# A minibinder against an AAA ATPase from Halococcus thailandensis

Target sequence (possibly a single domain of the protein): MLRTGRFSEKIEVPPPAADTRIALFDAHLSAPVDGIDPEAIGARTDGFVASDMANVAERSARKAMQRAKSETGSGEVTQQDVMEAVSEVDSGQ

Starting binder, 68 residues: MTREEIIDTLFDEALKKAEAYKEKAKEYPEEAKEGLLVWIKSLQIIKEKEPGYSKETLEKLIKIYEEL

A model of the two together, with the target as the first chain:
Amino acid sequence: MLRTGRFSEKIEVPPPAADTRIALFDAHLSAPVDGIDPEAIGARTDGFVASDMANVAERSARKAMQRAKSETGSGEVTQQDVMEAVSEVDSGQ
Amino acid sequence: MTREEIIDTLFDEALKKAEAYKEKAKEYPEEAKEGLLVWIKSLQIIKEKEPGYSKETLEKLIKIYEEL
Repeated sequence: MLRTGRFSEKIEVPPPAADTRIALFDAHLSAPVDGIDPEAIGARTDGFVASDMANVAERSARKAMQRAKSETGSGEVTQQDVMEAVSEVDSGQ
Repeated sequence: MTREEIIDTLFDEALKKAEAYKEKAKEYPEEAKEGLLVWIKSLQIIKEKEPGYSKETLEKLIKIYEEL
């Protein structure tokens, strides 16, 4: 019997609030940005924990770097990069 | 938000999360350790990028982590 009383005895650490999620994203982002809307990031990441926000930042930077390698961009992270990264993390990819 | 405000927000929230993970560790110690470690890594990244910030908060989180 692995688990009993799961819903009533589990202690959950609440996920960070929107301002904190935006701050986590910015702290973990290793690439420059062009036209990022931080409020949209907060609005689309309800329930994301700290590791999710780090993952979003890493994926965003990777997308920008791939564009720079293919000479279709300057290596700056765009809002589209971020929203795609959010969707990927949200879906478990 | 300014860079300084971002970092101050994260330091304040990291302390709140560390206290919450101490409570979680009473029943779920491995999950609490994993959760707190992400915050420790976040603060380590900031400390490396912004060495002018005090490492007191990071040291507090590490002490809490070691006691979980």

The site included a nonpolar patch formed by target A23, L24, A27 and A50, bordered by D26, H28 and S51, and a stretch running from F7 to P16. Helix 1 of the starting binder extended from target D26 past L24 and T20 to V13 and I11. Helix 2 placed V38 and W39 against target A50, S42 against H28 and K49 against the backbone of A27.

All structures here were modeled, so every effect on binding is a prediction and not a measurement. Replacements always refer to the binder, and each round was compared with the running best, initially the starting design.

## Both helices across the site

In round 1, Y21M/E27Y/V38M underperformed badly in silico. Binder Y21 had rested on target V13, E27 on I11, and V38 on A50 and S51. The variant could not be placed reliably on the target, so its contacts offered no explanation.

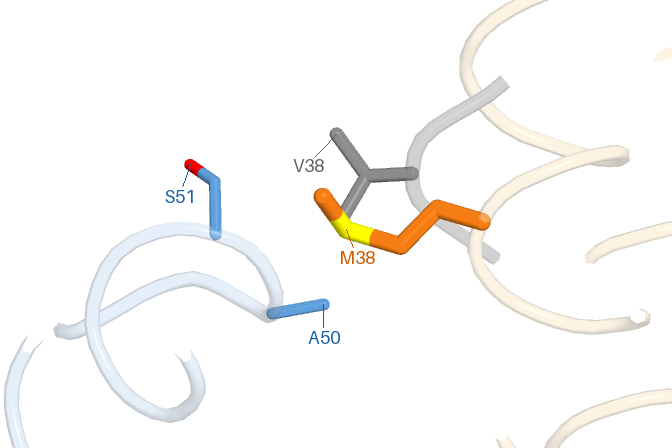
V38M beside target A50 and S51, with the old side chain gray, the new one orange and target residues blue. In every panel, a dashed line is a polar contact in that particular model; some don't hold up in repeat predictions, and the text doesn't count them.

Round 2 tried E27N/I45P, which was predicted to be deleterious. Asparagine shortened the side chain that had reached target I11, and proline replaced an isoleucine that only grazed target A27 and H28. No dependable pose emerged. Proline cannot donate a backbone hydrogen bond and may have disturbed helix 2.

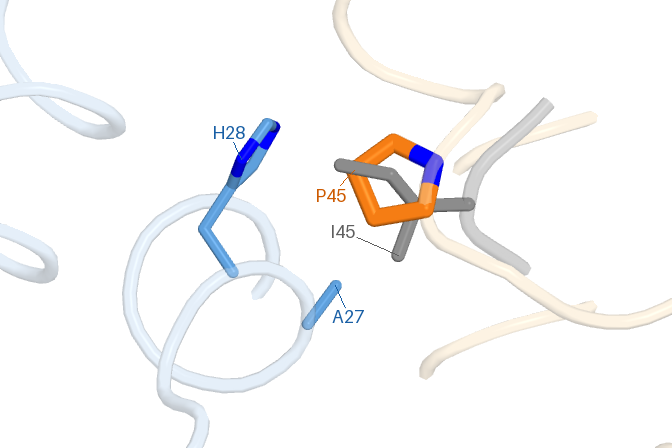
I45P near target A27 and H28.

R3H/L10F/W39M, in round 3, fell far behind in silico. Binder R3 had formed a salt bridge with target D26, L10 had lain on A23 and L24, and W39 on L24 and A50. The new binding mode was uncertain, but shedding a positive charge while reshaping the nonpolar center could have weakened both regions.

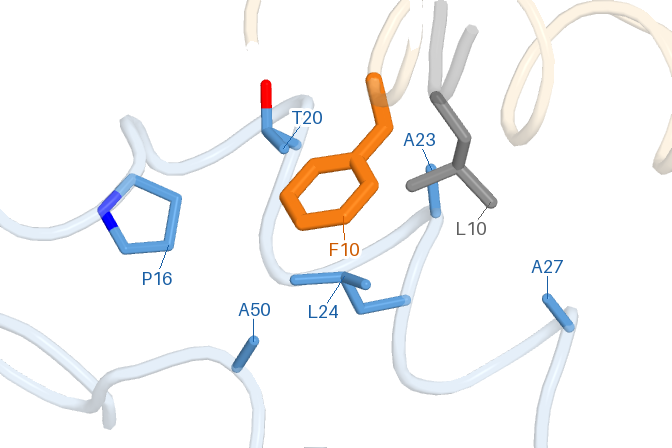
L10F overlaid on the earlier pose, near target A23, L24 and A27.

Round 4 brought E13Q/V38I/S42F, predicted to be strongly deleterious. Glutamine removed the charge beside target T20, and isoleucine added bulk at A50 and S51. Phenylalanine lacked the hydroxyl with which binder S42 could hydrogen-bond to target H28. That loss was a plausible cause, although no convincing complex was available to check.

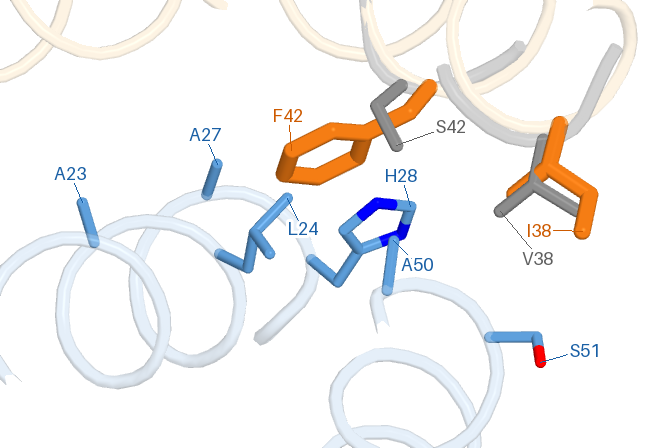
S42F and V38I overlaid on the earlier pose, near target H28, A50 and S51.

In round 5, I6Y/E13H/Y21L also underperformed by a wide margin in silico. All three lay on helix 1, where I6 had touched target A23 and D26, E13 had touched T20, and Y21 had touched V13. The pose was again unresolved, leaving the cause open.

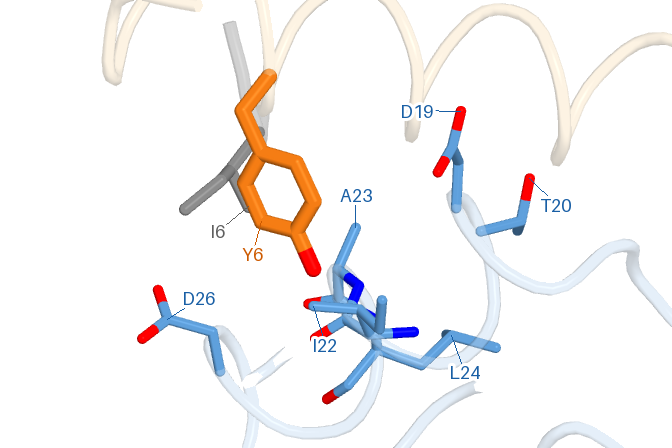
I6Y overlaid on the earlier pose, near target I22, A23 and D26.

## Helix 2 and the surface around target H28

Round 6 introduced V38F/S42T/K49R, which outperformed the starting design in silico. Where valine had reached only target A50 and S51, phenylalanine also covered L24, H28 and A54. T42 preserved the hydrogen bond and packing with target H28. R49 bonded to the target backbone at D26, A27 and L29, whereas lysine had engaged only A27; arginine's guanidinium group is well suited to donating to several carbonyls. These gains apparently outweighed the loss of binder I46's packing on target A27, though their individual shares were unknown. All three replacements were carried forward.

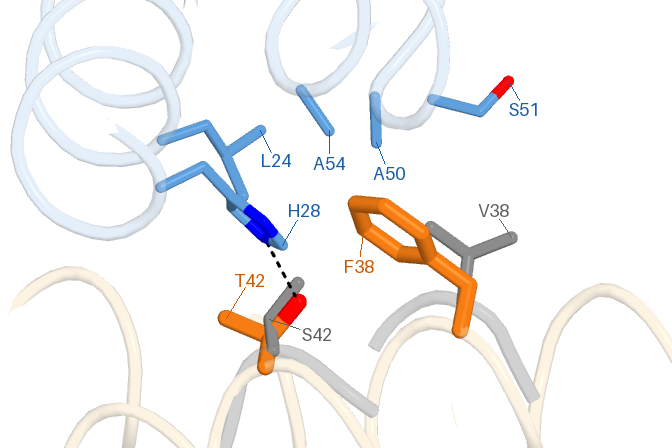
V38F and S42T against target L24, H28, A50, S51 and A54.

W39Y/I45F followed in round 7 and was predicted to be highly deleterious. Binder W39 had spanned target L24 and A50, and I45 had rested on H28. No trustworthy pose was found. Tyrosine may have covered the nonpolar patch less well than the larger indole, or phenylalanine may have crowded target H28.

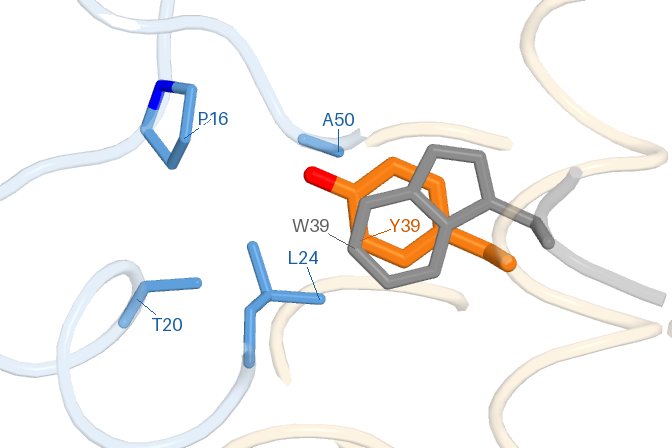
W39Y near target L24 and A50.

In round 8, E13Q/F38W/R49Y greatly underperformed the running best in silico. It neutralized the residue on target T20, enlarged the ring on A50 and S51, and removed the arginine that had bonded to the target backbone. Tyrosine could hardly reproduce that network, but with the pose undetermined, this remained a conjecture.

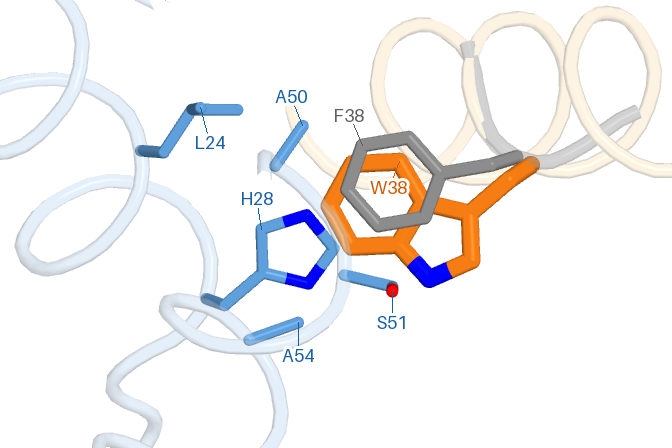
F38W overlaid on the earlier pose, near target L24, H28, A50, S51 and A54.

The prediction for round 9, A20M/W39S/I46V, was severely deleterious. Binder A20 had touched target V13, while I46 only brushed A27. The model could not settle on a complex. Serine stripped away the broad surface that W39 had laid over target L24 and A50, making it a likely contributor.

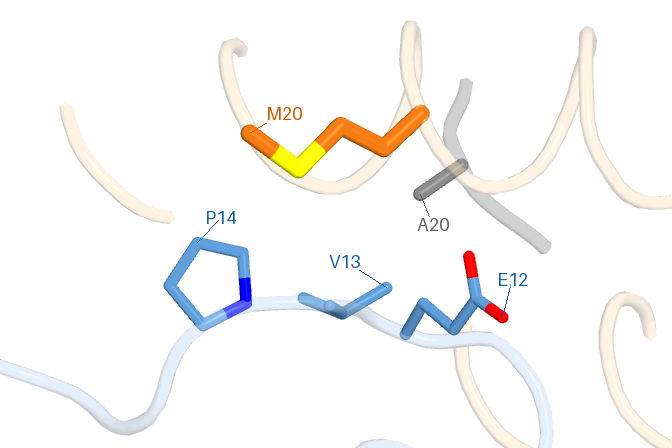
A20M near target E12, V13 and P14.

Round 10 tested F38W alone, and it underperformed in silico. Tryptophan retained target L24, H28, A50 and S51 but lost A54. Binder K17 gained a salt bridge and Y21 a hydrogen bond, both with target E12, without making up the difference. The larger ring seemed to fit this surface less well than phenylalanine.

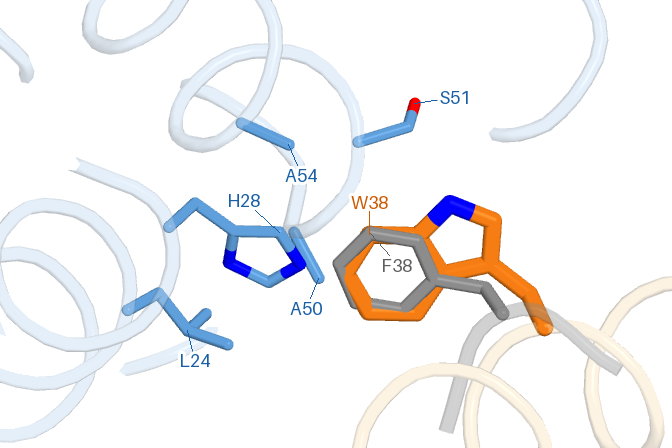
F38W against target L24, H28, A50, S51 and A54.

## The nonpolar patch around target L24

In round 11, L10F/I45F was predicted to be very deleterious. Aromatic rings replaced the aliphatic side chains on target A23 and L24 (position 10) and on H28 (position 45). The variant had no credible pose. Crowding was possible at either position, and each replacement had previously appeared only alongside others.

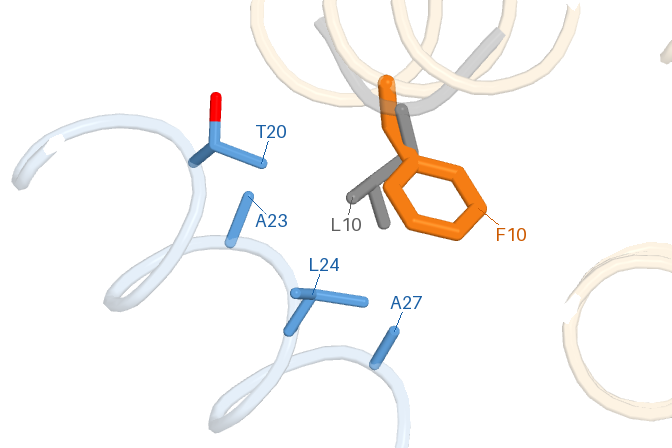
L10F overlaid on the earlier pose, near target T20, A23, L24 and A27.

Round 12 combined L10M/Y21H/E23Q and underperformed in silico. M10 kept leucine's partners, target A23 and L24. H21 lay on target I11 instead of V13, and position 23 made no lasting contact before or after. Elsewhere, binder R3 paired with target D26, Y28 met K10 and E34 met F7. The contacts did not clearly account for the decline.

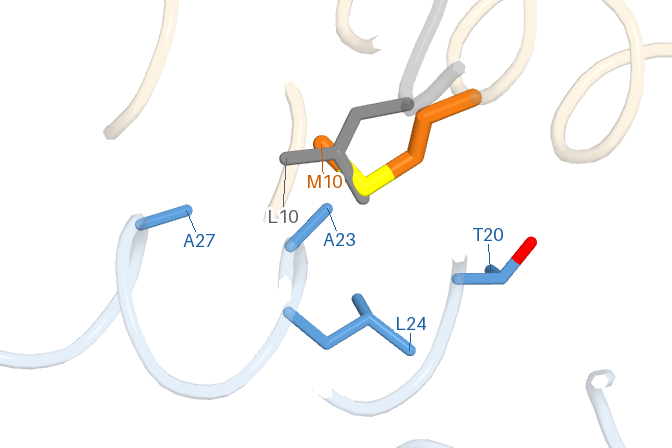
L10M near target T20, A23, L24 and A27.

A20M/F38Y/I45L, in round 13, was predicted to be strongly deleterious. M20 added target P14 to the contact with V13, and L45 stayed on H28. Y38, however, held only target S51, losing L24, H28, A50 and A54. Its hydroxyl may have been hard to accommodate on this largely nonpolar surface. Gains around target F7, K10 and I11, including a salt bridge from binder E31 to K10, did not compensate.

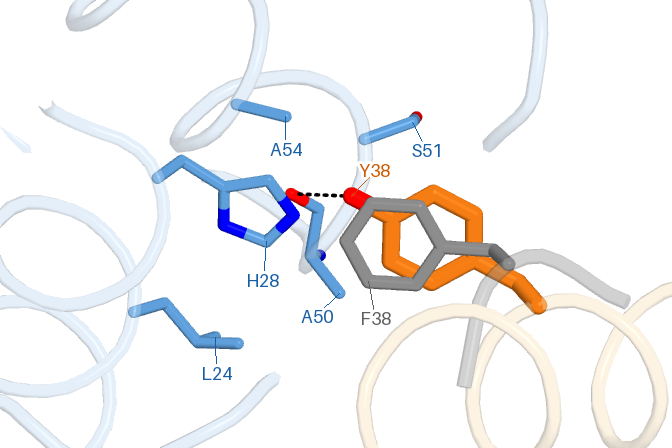
F38Y near target L24, H28, A50, S51 and A54.

Round 14 paired E23Q/F38V, a combination predicted to be about neutral, and the running best stayed as it was. Q23 just skimmed target I11, while V38 withdrew to A50 and S51. Losing the ring's wider coverage thus cost little, unless Q23 offset it. This suggested that T42 or R49 had supplied much of the predicted benefit in round 6.

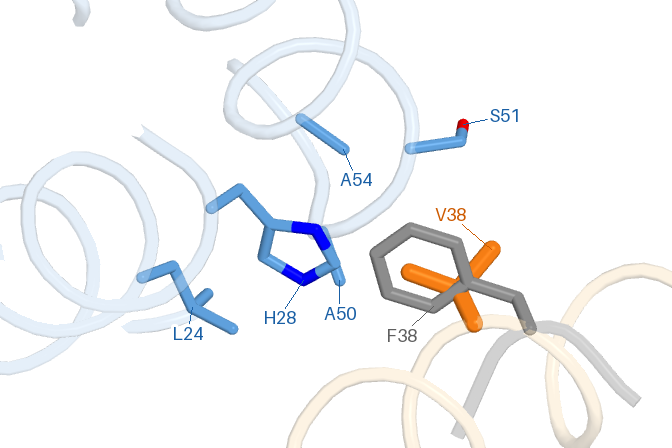
F38V near target L24, H28, A50, S51 and A54.

## The target surface from T20 to H28

In round 15, the single replacement I6K outperformed the running best in silico. Lysine kept isoleucine's packing on target A23 and D26 and added a salt bridge to D26. Its hydrocarbon stem and charged tip probably suited this boundary between nonpolar and acidic surface. Farther along helix 1, K17 shifted from target V13 to a salt bridge with E12, and Y21 from V13 to I11. K6 was carried forward.

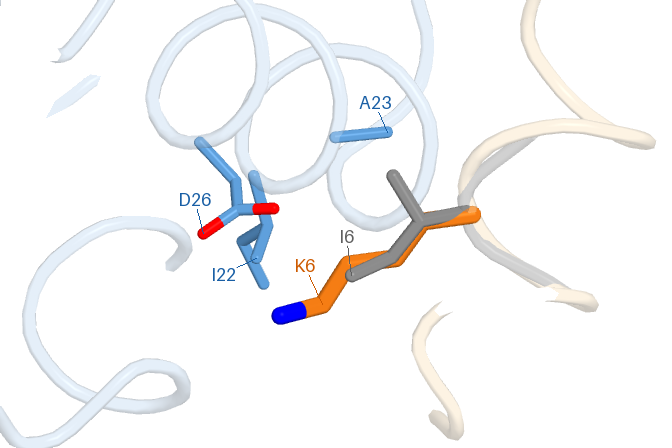
I6K beside target I22, A23 and D26.

Round 16, L10M/E34F/I46W, underperformed heavily in silico. Binder L10 had packed against target A23 and L24, E34 against F7, and I46 against A27. Two large rings arriving together may have obstructed the fit, but the modeled placement was too uncertain to tell.

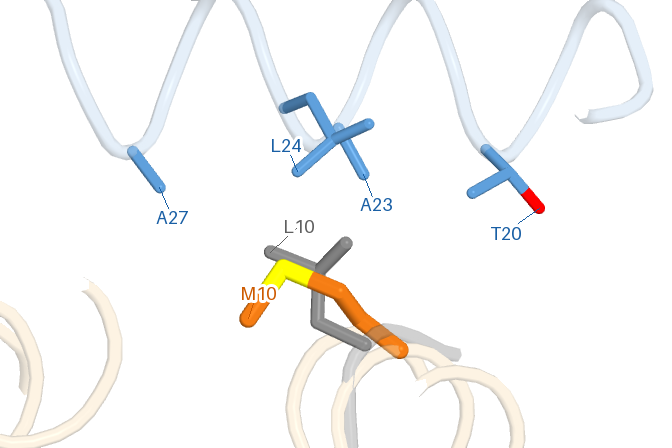
L10M overlaid on the earlier pose, near target T20, A23, L24 and A27.

T9S/I45L, in round 17, was predicted to be deleterious. Without threonine's methyl group, position 9 left target T20 and only grazed A23. L45 packed on target H28, which I45 had been touching lightly, and R49 regained a bond to the D26 backbone. However, binder K6 lost its packing on target D26, and E31 lost its packing and salt bridge with K10. Those losses may have outweighed the gains.

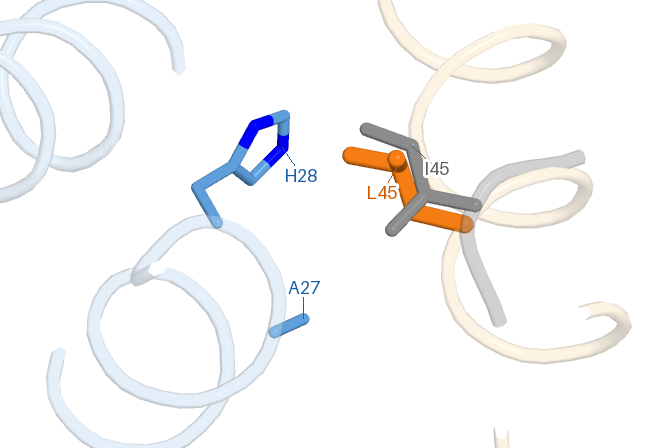
I45L beside target A27 and H28.

Round 18 made T9I/A20I, which was predicted to be beneficial. I9 stayed on target T20 with a fully nonpolar side chain. I20 packed on target V13 and P14, where alanine had by then had no stable contact. Binder M1 reached target I22, and K17 and Y21 returned to V13, giving up their polar bonds to E12. Better nonpolar packing was the likely reason, though neither replacement was tested alone. Methionine at position 20 had reached the same partners in round 13 without rescuing that variant. Both isoleucines were carried forward.

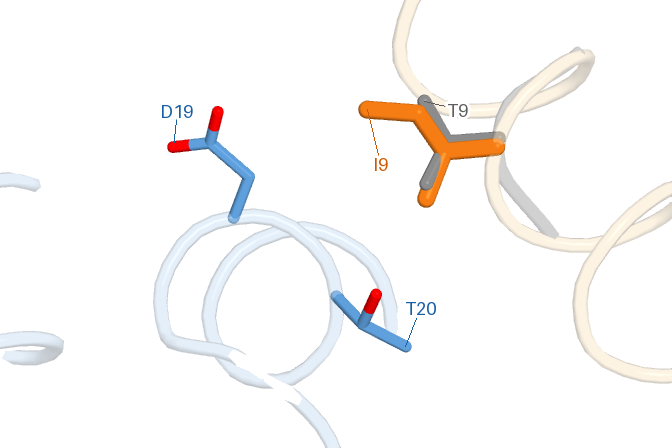
T9I near target D19 and T20.

In round 19, L10V/W39M/T42H substantially underperformed in silico. V10 still touched target A23 and L24, and H42 kept the hydrogen bond to H28 while also reaching A50. M39, though, had no persistent contact where tryptophan had covered target L24 and A50. The binder shifted, F38 left target L24, and M1 left D19 and I22. New bonds from R3 to target D26 and packing of E13 on P16 did not offset this, suggesting that the tryptophan had helped seat the binder.

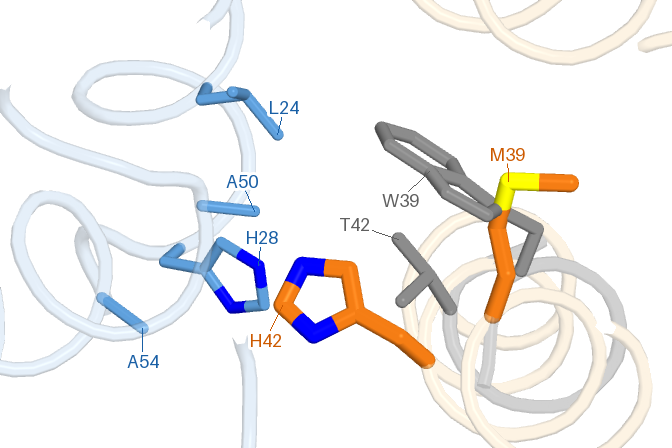
T42H and W39M near target L24, H28, A50 and A54, with the old binder overlaid on the new pose.

## What the target wants from a binder

The best design came from round 18 and carried I6K/T9I/A20I/V38F/S42T/K49R. It far outperformed the starting design in silico, with a confidently predicted interface.

Final sequence: MTREEKIDILFDEALKKAEIYKEKAKEYPEEAKEGLLFWIKTLQIIKEREPGYSKETLEKLIKIYEEL

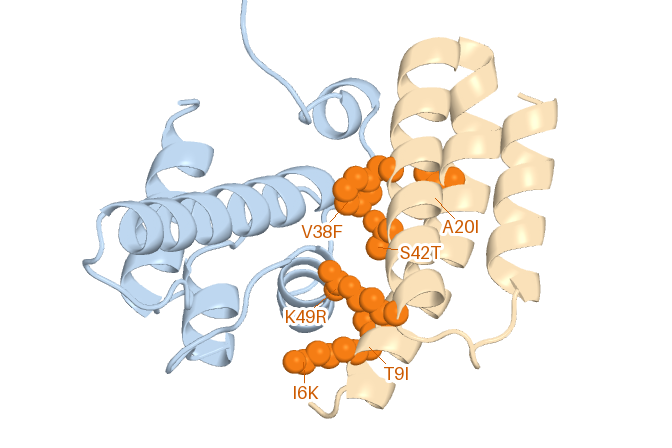
The final complex, with the target pale blue, the binder pale orange and side chains that differ from the start as orange spheres.

At the center, the predictions favored nonpolar cover for target A23, L24 and A50 from binder L10 and W39. Every variant that changed either one underperformed, although all contained other replacements. Position 38 suited phenylalanine, with valine apparently tolerated.

Around this patch, the predictions favored matched polar groups: lysine at binder position 6 for target D26, a small hydroxyl side chain at 42 for H28, and arginine at 49 for the backbone of A27 and L29. Of these, only K6 was shown to help on its own.

Along helix 1, they favored isoleucines at 9 and 20, tested as a pair, against target T20, V13 and P14. Binder K17 and Y21 completed the packing on target V13, while E31 paired with target K10 and E34 touched F7. Polar bonds to target E12 appeared dispensable.

The predictions argued against tryptophan at binder position 38 and, from combined replacements only, against tyrosine there, smaller side chains at 39, aromatic rings at 10, 42 or 49, and proline, phenylalanine or leucine in place of I45.